Editing a nanobody against an archaeal uL15/eL18 protein

The target is the large ribosomal subunit protein uL15/eL18 domain-containing protein from Candidatus Pacearchaeota, or possibly one domain of it.

Target sequence: MNKVKIERKLRRKTDPSLVSTIITSKKNPAWIKISHIISGPRRRKIALNLDEISAQCKDGESVLVPGKVLGTGNLDKKLKIVALHFSESAREKLKKSKIEMLHIDEEMKKNPHAKDIKILTERK

Starting nanobody, numbered sequentially rather than by an antibody scheme: QVQLVESGGGLVQAGGSLRLSCAASERTSSILNMGWFRQAPGKEREFVAAIDLILDRTDYADSVKGRFTISRDNNKNTISLQMNSLKPEDTAVYYCAASSYLYPTRLGSSYDHWGQGTQVTVSS

Co-folded model of the target and the binder:
Amino acid sequence: MNKVKIERKLRRKTDPSLVSTIITSKKNPAWIKISHIISGPRRRKIALNLDEISAQCKDGESVLVPGKVLGTGNLDKKLKIVALHFSESAREKLKKSKIEMLHIDEEMKKNPHAKDIKILTERK
Amino acid sequence: QVQLVESGGGLVQAGGSLRLSCAASERTSSILNMGWFRQAPGKEREFVAAIDLILDRTDYADSVKGRFTISRDNNKNTISLQMNSLKPEDTAVYYCAASSYLYPTRLGSSYDHWGQGTQVTVSS
């Protein structure tokens, strides 16, 4: 596969939803830092399980994972979780626990000034 | 675990200058802001200055604006506080702090990593 074909395939494989989120966040001064994080290399996807999130958070926090939330473990804290993607099992567990989950686009609309958001990128 | 180590404190005459440094033990993509707080004997810890590690934006308490300058080096794991025109009222233990919040407030509760502090004493 030549370089032009590789570049074309990479562009076609880029999630249109992710591209839209990057563009929207880049236009909002309060969210440009998130745009920088999520526009990094595609293969460096951030993915955190519920128990990893629980270990790094306190009750009442709003937490943004600039990547995926996966369903291993349990979350026993009252949080709002913002992410690009939630796995099926994560969504089911969070619904059962009545924990608020939002896509980054939804949070940008509800919280245009990005107040009180904690960023999680590291696995524990 | 991120550890913050301050240096550069000491005794100086009023009108003098000191430069504080703070080094973080590890790089982590979730630390987006670093800053300085201070605590005089019998007083609550108060905000001094902060720097946004992505945007290079600075924030200063009114009492130090124009006299103190916060900066970072190219590796982004070290920040400095240049303190000029020091007054006896600047006498305090100075603490380096780091935050995983996207936009921390001036309250210490917005910072989740703290150094042990370095004493600054300004004599009359």
């Amino acid at each position: 596969m030549n370089k032009v074909k590789i570049e074309r395939k990479l562009r076609r494989k880029t999630d249109p939803s992710l591209v839209s989120t990057i563009i929207t966040s880049k236009k909002n001064p309060a969210w440009i830092k998130i745009s920088h994080i999520i526009s990094g290399p595609r293969r460096r996807k951030i993915a955190l399980n519920l128990d990893e999130i629980s270990a790094q958070c306190k009750d009442g926090e709003s937490v943004l994972v600039p990547g995926k939330v996966l369903g291993t473990g349990n979350l026993d804290k009252k949080l709002k979780i913002v992410a690009l993607h939630f796995s099926e099992s994560a969504r089911e567990k969070l619904k059962k626990s009545k924990i608020e989950m939002l896509h980054i686009d939804e949070e940008m609309k509800k919280n245009p000034h990005a107040k009180d958001i904690k960023i999680l990128t590291e696995r524990k | 675990q991120v550890q913050l180590v301050e240096s550069g404190g000491g005794l100086v005459q009023a009108g003098g200058s000191l430069r504080l440094s703070c080094a973080a033990s590890e790089r982590t993509s979730s630390i987006l802001n670093m800053g300085w707080f201070r605590q005089a004997p019998g007083k609550e810890r108060e905000f001094v200055a902060a720097i946004d590690l992505i945007l290079d934006r600075t924030d200063y308490a009114d009492s130090v604006k124009g006299r103190f300058t916060i900066s970072r080096d190219n590796n982004k794991n070290t920040i400095s506080l240049q303190m000029n025109s020091l007054k006896p009222e600047d006498t305090a233990v100075y603490y380096c702090a780091a935050s995983s919040y996207l936009y921390p407030t001036r309250l210490g509760s917005s910072y989740d990593h703290w150094g042990q502090g370095t004493q600054v004493t300004v004599s009359s």

All structures and outcomes here are computed rather than measured, so real binding may differ.

Step 1. The edit is arginine in place of Ser100, in the binder's CDR3, and predicted affinity rises. Serine contributes only a backbone-to-backbone hydrogen bond with Ile119, on a strand of the target. Arginine keeps that bond, adds a hydrogen bond to the target's Gln56 and packs against its Lys118, while the binder's Ser30 gains contact with Ile119. The longer reach apparently outweighs the cost of placing a positive charge near the lysine. This design becomes the running best.

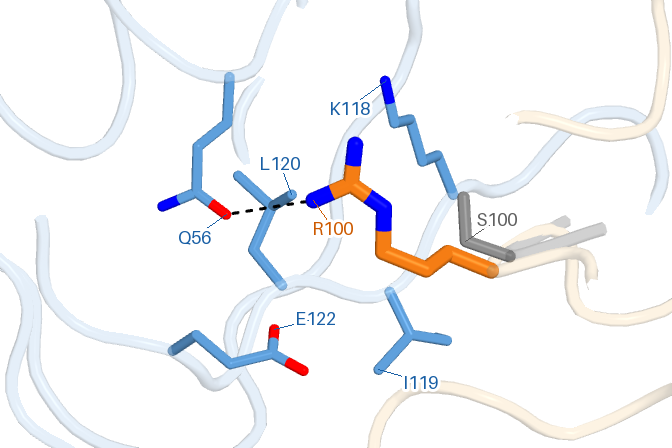
Arginine (orange) in place of the binder's Ser100 (gray), with target residues including Gln56, Lys118 and Ile119 in blue. Here and below, any dashes link polar atoms that lie close in one sampled model; the text counts only contacts that most of the models share.

Step 2. Phenylalanine goes in place of Leu32 in CDR1, and computed binding goes down. Leucine rests against the target's Lys33, whereas the ring lies against the target's Ile37 and Ile119. These are reasonable hydrophobic partners, but the lysine contact disappears, and the binder's Ser30 loses its packing on target residues Ile119 and Thr121. In this setting, the bulkier residue may disturb the loop more than it helps. Leu32 stays.

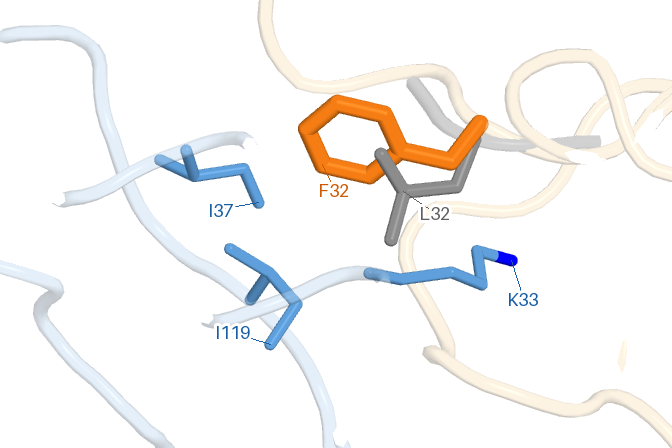
Phenylalanine in place of Leu32, with the target's Lys33, Ile37 and Ile119.

Step 3. Leucine in place of Ser29, also in CDR1, is predicted to stabilize the complex. Serine only grazes the target's Ile37 and Thr121, while leucine packs against Thr121 and reaches the target's Arg42. Filling this space seems to compensate for two electrostatic costs: the binder's Glu26 moves close to the target's similarly charged Glu122, and the binder's Asp112 loses its salt bridge to the target's Lys118. Leu29 joins the running best.

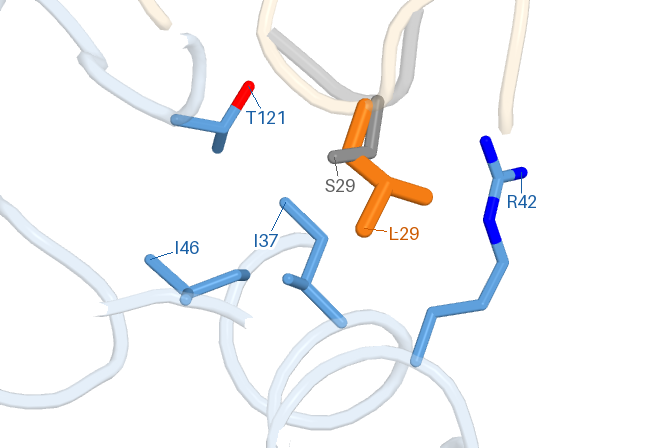
Leucine in place of Ser29, with the target's Ile37, Arg42, Ile46 and Thr121.

Step 4. With glycine in place of Leu29, predicted affinity falls sharply. Packing against the target's Arg42 and Thr121 gives way to faint contact with Thr121 and Glu122, and the binder's Ser30 loses a hydrogen bond to Thr121. The Glu26 repulsion is relieved and the binder's Leu102 gains packing on the target's Ile117, but neither rescues the design. Glycine probably leaves the space empty and makes the loop more flexible. Leu29 is retained.

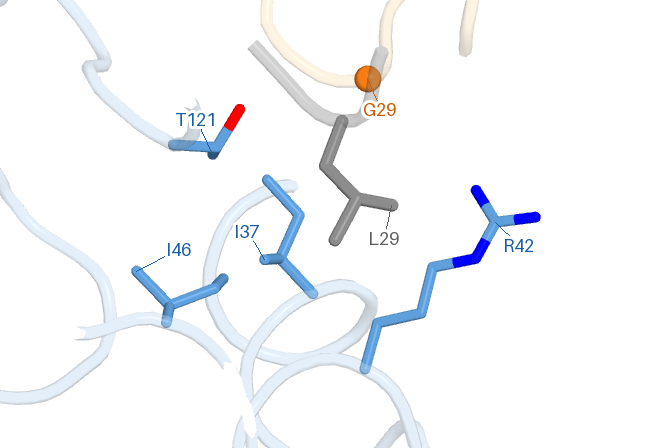
Glycine in place of Leu29, with the target's Ile37, Arg42, Ile46 and Thr121.

Step 5. This step puts methionine in place of Asp52 in CDR2 and, in CDR3, glycine in place of Tyr101, tyrosine in place of Leu102 and phenylalanine in place of Tyr103. The set is predicted to be strongly deleterious. The variant has no reliable binding pose, so only the old contacts can guide an explanation.

In the running best, Asp52 forms a salt bridge with the target's Lys33. Tyr101 hydrogen bonds to the target's Glu61 and covers its Asp116, Ile117 and Lys118. Leu102 packs against the target's Lys33, Ile34 and Ile119, and Tyr103 hydrogen bonds to the backbone of the target's Ala30. The edits remove a charge, a ring and a hydroxyl while enlarging a well-packed residue. Any of these could matter, and none is carried forward.

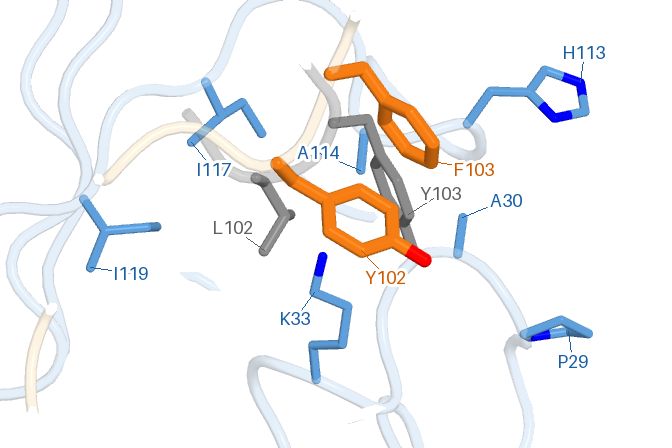
Tyrosine in place of Leu102 and phenylalanine in place of Tyr103, laid onto the earlier design's pose, with target residues including Ala30, Lys33, Ile117 and Ile119.

Step 6. Phenylalanine in place of Leu32 is combined with glutamine in place of Asp52, and computed binding goes down steeply. Leu32 packs against the target's Lys33 and Ile37 in the running best, and Asp52 pairs with the charge of that lysine. The variant cannot be placed on the target with confidence. Since phenylalanine alone does less harm in step 2, losing the salt bridge may contribute, although glutamine is not tested separately. Both edits are dropped.

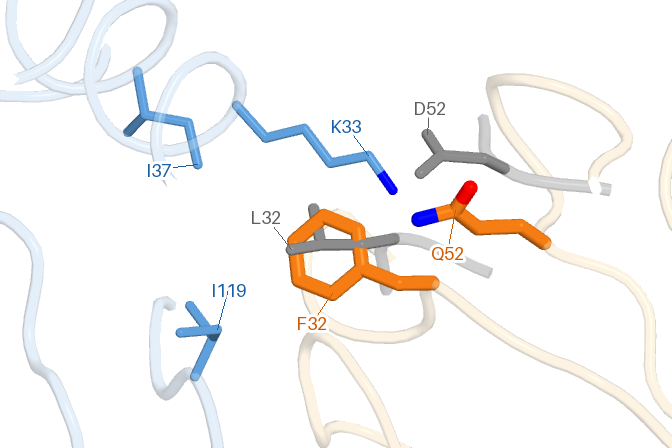
Phenylalanine in place of Leu32 and glutamine in place of Asp52, with the target's Lys33, Ile37 and Ile119.

Step 7. Proline in place of Asp112 in CDR3 is predicted to destabilize the complex severely. By now the aspartate only brushes the target's Lys118, yet the variant has no dependable pose. So faint a contact does not explain the loss. Proline restricts the backbone and lacks an amide hydrogen, so it may distort the loop that carries much of the interface. Asp112 remains.

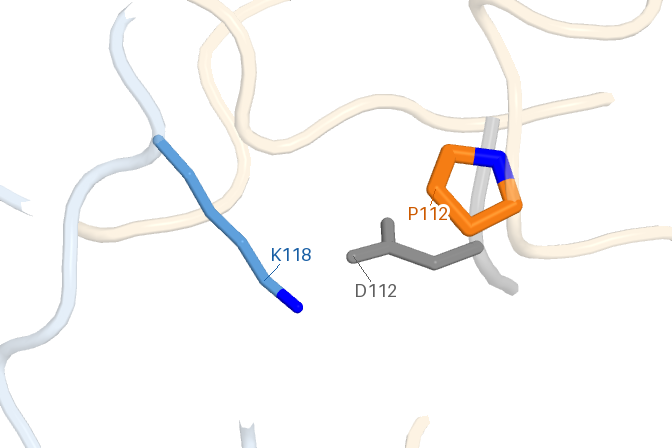
Proline in place of Asp112, with the target's Lys118.

Step 8. The edits are tryptophan in place of Tyr101 and valine in place of Leu102, which together are predicted to strengthen binding. Tryptophan gives up the hydrogen bond to the target's Glu61 but packs against that residue, as well as Asp116, Ile117 and Lys118. Valine keeps the backbone hydrogen bonds to the target's Lys33 and Ile117, retains the packing on Lys33, Ile34 and Ile119, and adds packing on Ile117. The binder's Ser30 loses its hydrogen bond to the target's Thr121.

A broader ring may cover this surface better, and valine favors the extended backbone needed for strand pairing. The credit cannot be divided, and both enter the running best.

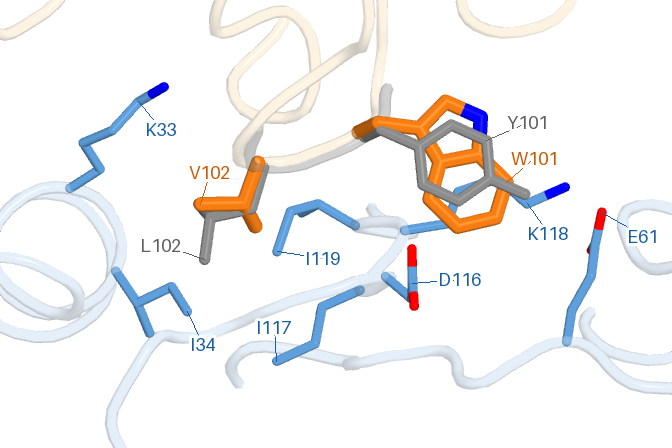
Tryptophan in place of Tyr101 and valine in place of Leu102, with target residues including Lys33, Glu61, Ile117, Lys118 and Ile119.

Step 9. This step brings phenylalanine in place of Leu32 and serine in place of Asn33 in CDR1, threonine in place of Ile54 in CDR2, and arginine in place of Thr105 in CDR3. Predicted affinity rises. The pose shifts, and Phe32 keeps leucine's contacts with the target's Lys33 and Ile37 while adding Ile34 and Ile119. The binder's Ser33 makes no steady contact, giving up asparagine's hydrogen bond to the target's Lys33. Thr54 still touches that lysine but exchanges the target's His36 for its Ala30. Arg105 forms a salt bridge with the target's Asp116, where threonine had no lasting partner.

Elsewhere in the binder, the Ile31 backbone gains a hydrogen bond to the target's Lys33, and Leu55 settles against the target's Pro29 and Ala30. The binder's Ser30 loses its packing on the target's Ile119 and Thr121, and Asp52 no longer packs on the lysine. Smaller neighbors and the shifted pose may accommodate the ring that is unfavorable in step 2, but no single edit can claim the gain. All four are carried forward.

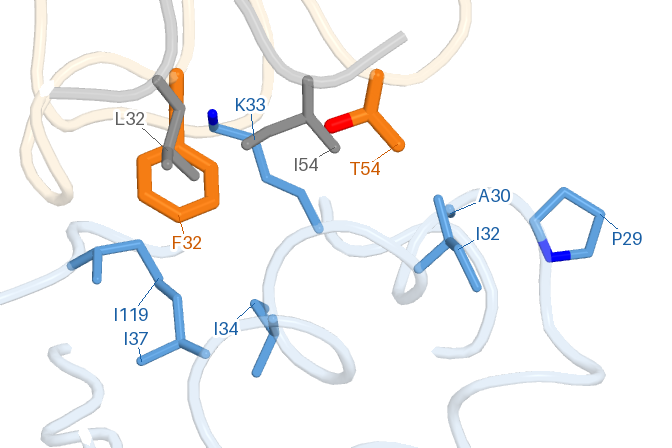
Phenylalanine in place of Leu32 and threonine in place of Ile54, with target residues including Ala30, Lys33, Ile34, Ile37 and Ile119.

Step 10. Asparagine in place of Leu29 is predicted to be neutral. Leucine now packs against the target's Ile37, Arg42 and Thr121, and asparagine keeps only Arg42. The backbone hydrogen bond from the binder's Ile31 to the target's Lys33 also disappears. Taken with the serine and glycine variants, this suggests that reaching Arg42 matters more than being hydrophobic. The running best keeps leucine.

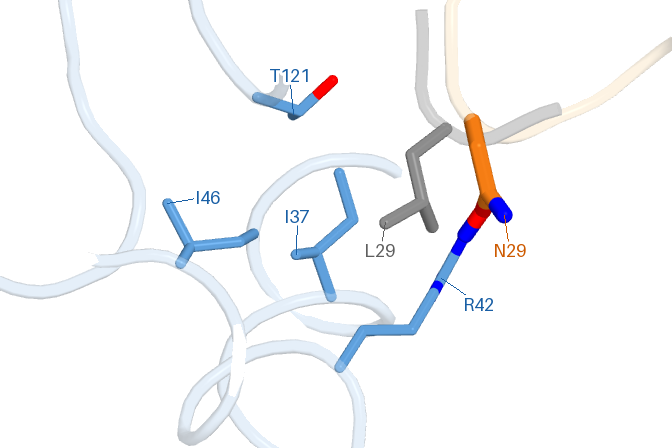
Asparagine in place of Leu29, with the target's Ile37, Arg42, Ile46 and Thr121.

Step 11. Tyrosine in place of Leu55 in CDR2 is predicted to weaken binding. Both side chains pack against Pro29 and Ala30 in a target helix, so the contacts do not explain the difference. The larger, more rigid ring may simply fit these small residues less well. Leu55 stays.

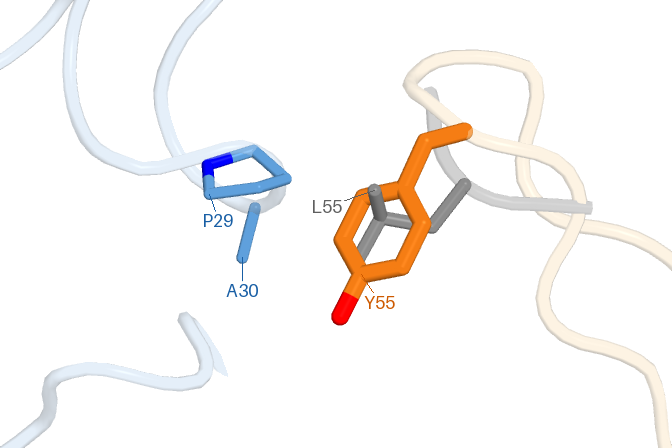
Tyrosine in place of Leu55, with the target's Pro29 and Ala30.

Step 12. When serine returns in place of Arg100, computed binding goes down. The backbone bond with the target's Ile119 survives, but the hydrogen bond to its Gln56 and the packing on its Lys118 are lost. Neither relief from the like charge nor added packing of the binder's Val102 on the target's Ile117 makes up for this. The result agrees with step 1, now in a different pose, and Arg100 is kept.

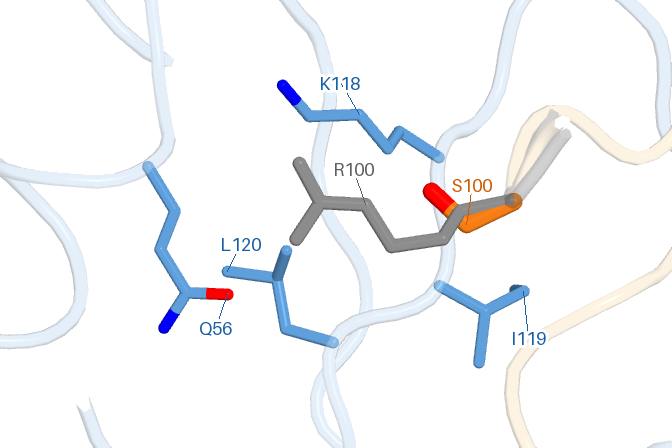
Serine in place of Arg100, with the target's Gln56, Lys118, Ile119 and Leu120.

Step 13. With lysine in place of Arg57 in CDR2, predicted affinity falls. Arginine hydrogen bonds to the backbone of His113 in a target loop, whereas lysine finds no steady partner. The binder's Ile31 also loses its bond to the target's Lys33, although Val102 gains packing on the target's Ile117. Because the charge is unchanged, arginine's reach and hydrogen-bonding geometry are the likely advantage. Arg57 remains.

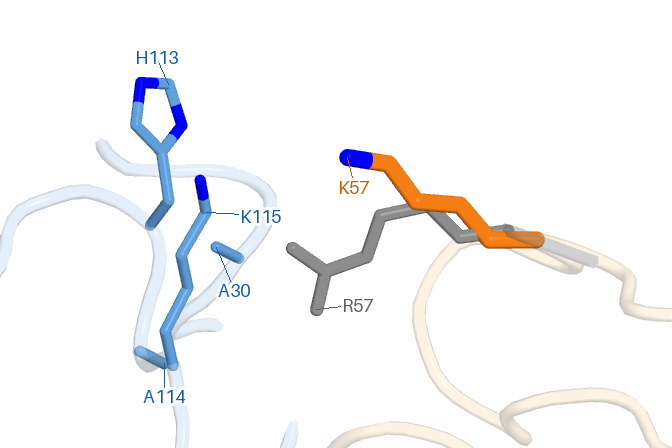
Lysine in place of Arg57, with the target's Ala30, His113, Ala114 and Lys115.

Step 14. Histidine in place of Tyr103 in CDR3 is predicted to be deleterious. In the shifted pose, tyrosine packs against the target's Lys115, and histidine does the same, so the contacts leave the loss unexplained. A smaller, more polar ring may cover the lysine's carbon chain less effectively. The running best is unchanged.

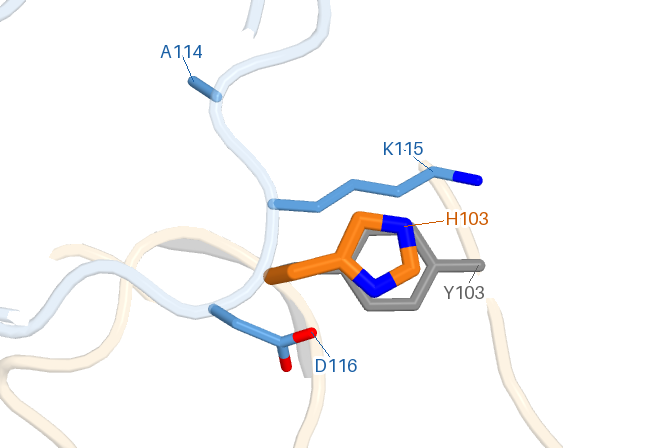
Histidine in place of Tyr103, with the target's Ala114, Lys115 and Asp116.

Step 15. Aspartate in place of Ile31 in CDR1, together with alanine in place of Arg57, is predicted to weaken binding greatly. No trustworthy pose emerges. Alanine cannot make arginine's hydrogen bond to the target's His113. Ile31 bonds to the target's Lys33 through its backbone, so any harm from aspartate may come through the shape of the loop. The two effects cannot be separated, and neither edit is kept.

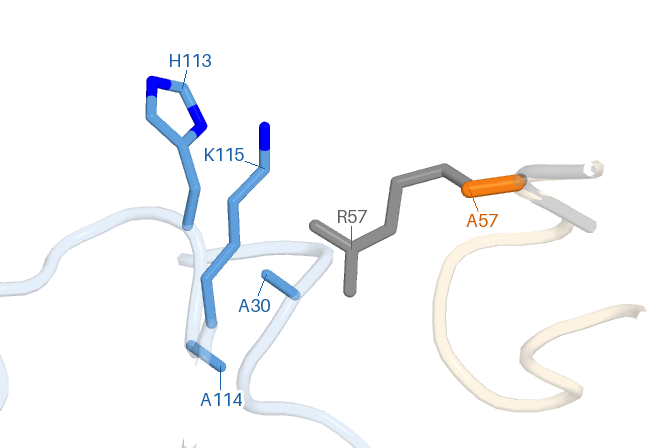
Alanine in place of Arg57, laid onto the earlier design's pose, with the target's Ala30, His113, Ala114 and Lys115.

The best design overall comes from step 9. It has a confidently modelled interface and far stronger predicted binding than the start, and it carries Leu29, Phe32, Ser33, Thr54, Arg100, Trp101, Val102 and Arg105.

Final sequence: QVQLVESGGGLVQAGGSLRLSCAASERTLSIFSMGWFRQAPGKEREFVAAIDLTLDRTDYADSVKGRFTISRDNNKNTISLQMNSLKPEDTAVYYCAASRWVYPRRLGSSYDHWGQGTQVTVSS

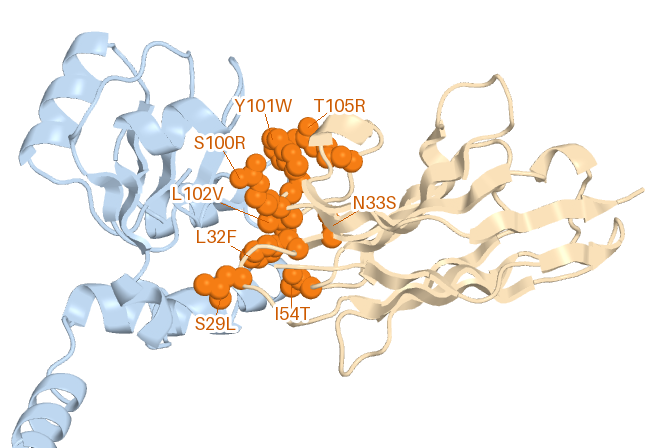
The whole final complex, with the target in pale blue, the binder in pale orange and the side chains that differ from the start as orange spheres.

The predictions favor a CDR3 whose backbone pairs with the target's Ile117 and Ile119 through binder positions 102 and 100. Arginine at 100 reaches the target's Gln56, and tyrosine at 103 covers its Lys115. A large aromatic at 101 with a compact hydrophobic residue at 102 is favored as a pair. Arginine at 105 complements the target's Asp116, although it is tested only in a group.

In CDR1, the predictions favor a side chain at 29 long enough to reach the target's Arg42. Phenylalanine at 32 suits the patch formed by the target's Lys33, Ile34, Ile37 and Ile119, but is favored only alongside Ser33, Thr54 and Arg105 in the later design. In CDR2, they favor leucine at 55 against the target's Pro29 and Ala30, and arginine at 57 for the backbone of its His113.

The substitutions to avoid on this evidence are glycine at 29, proline at 112, tyrosine at 55, lysine at 57, serine at 100 and histidine at 103. Replacing Asp52 in the earlier pose or putting aspartate at 31 also looks risky, though both are tried only with other edits.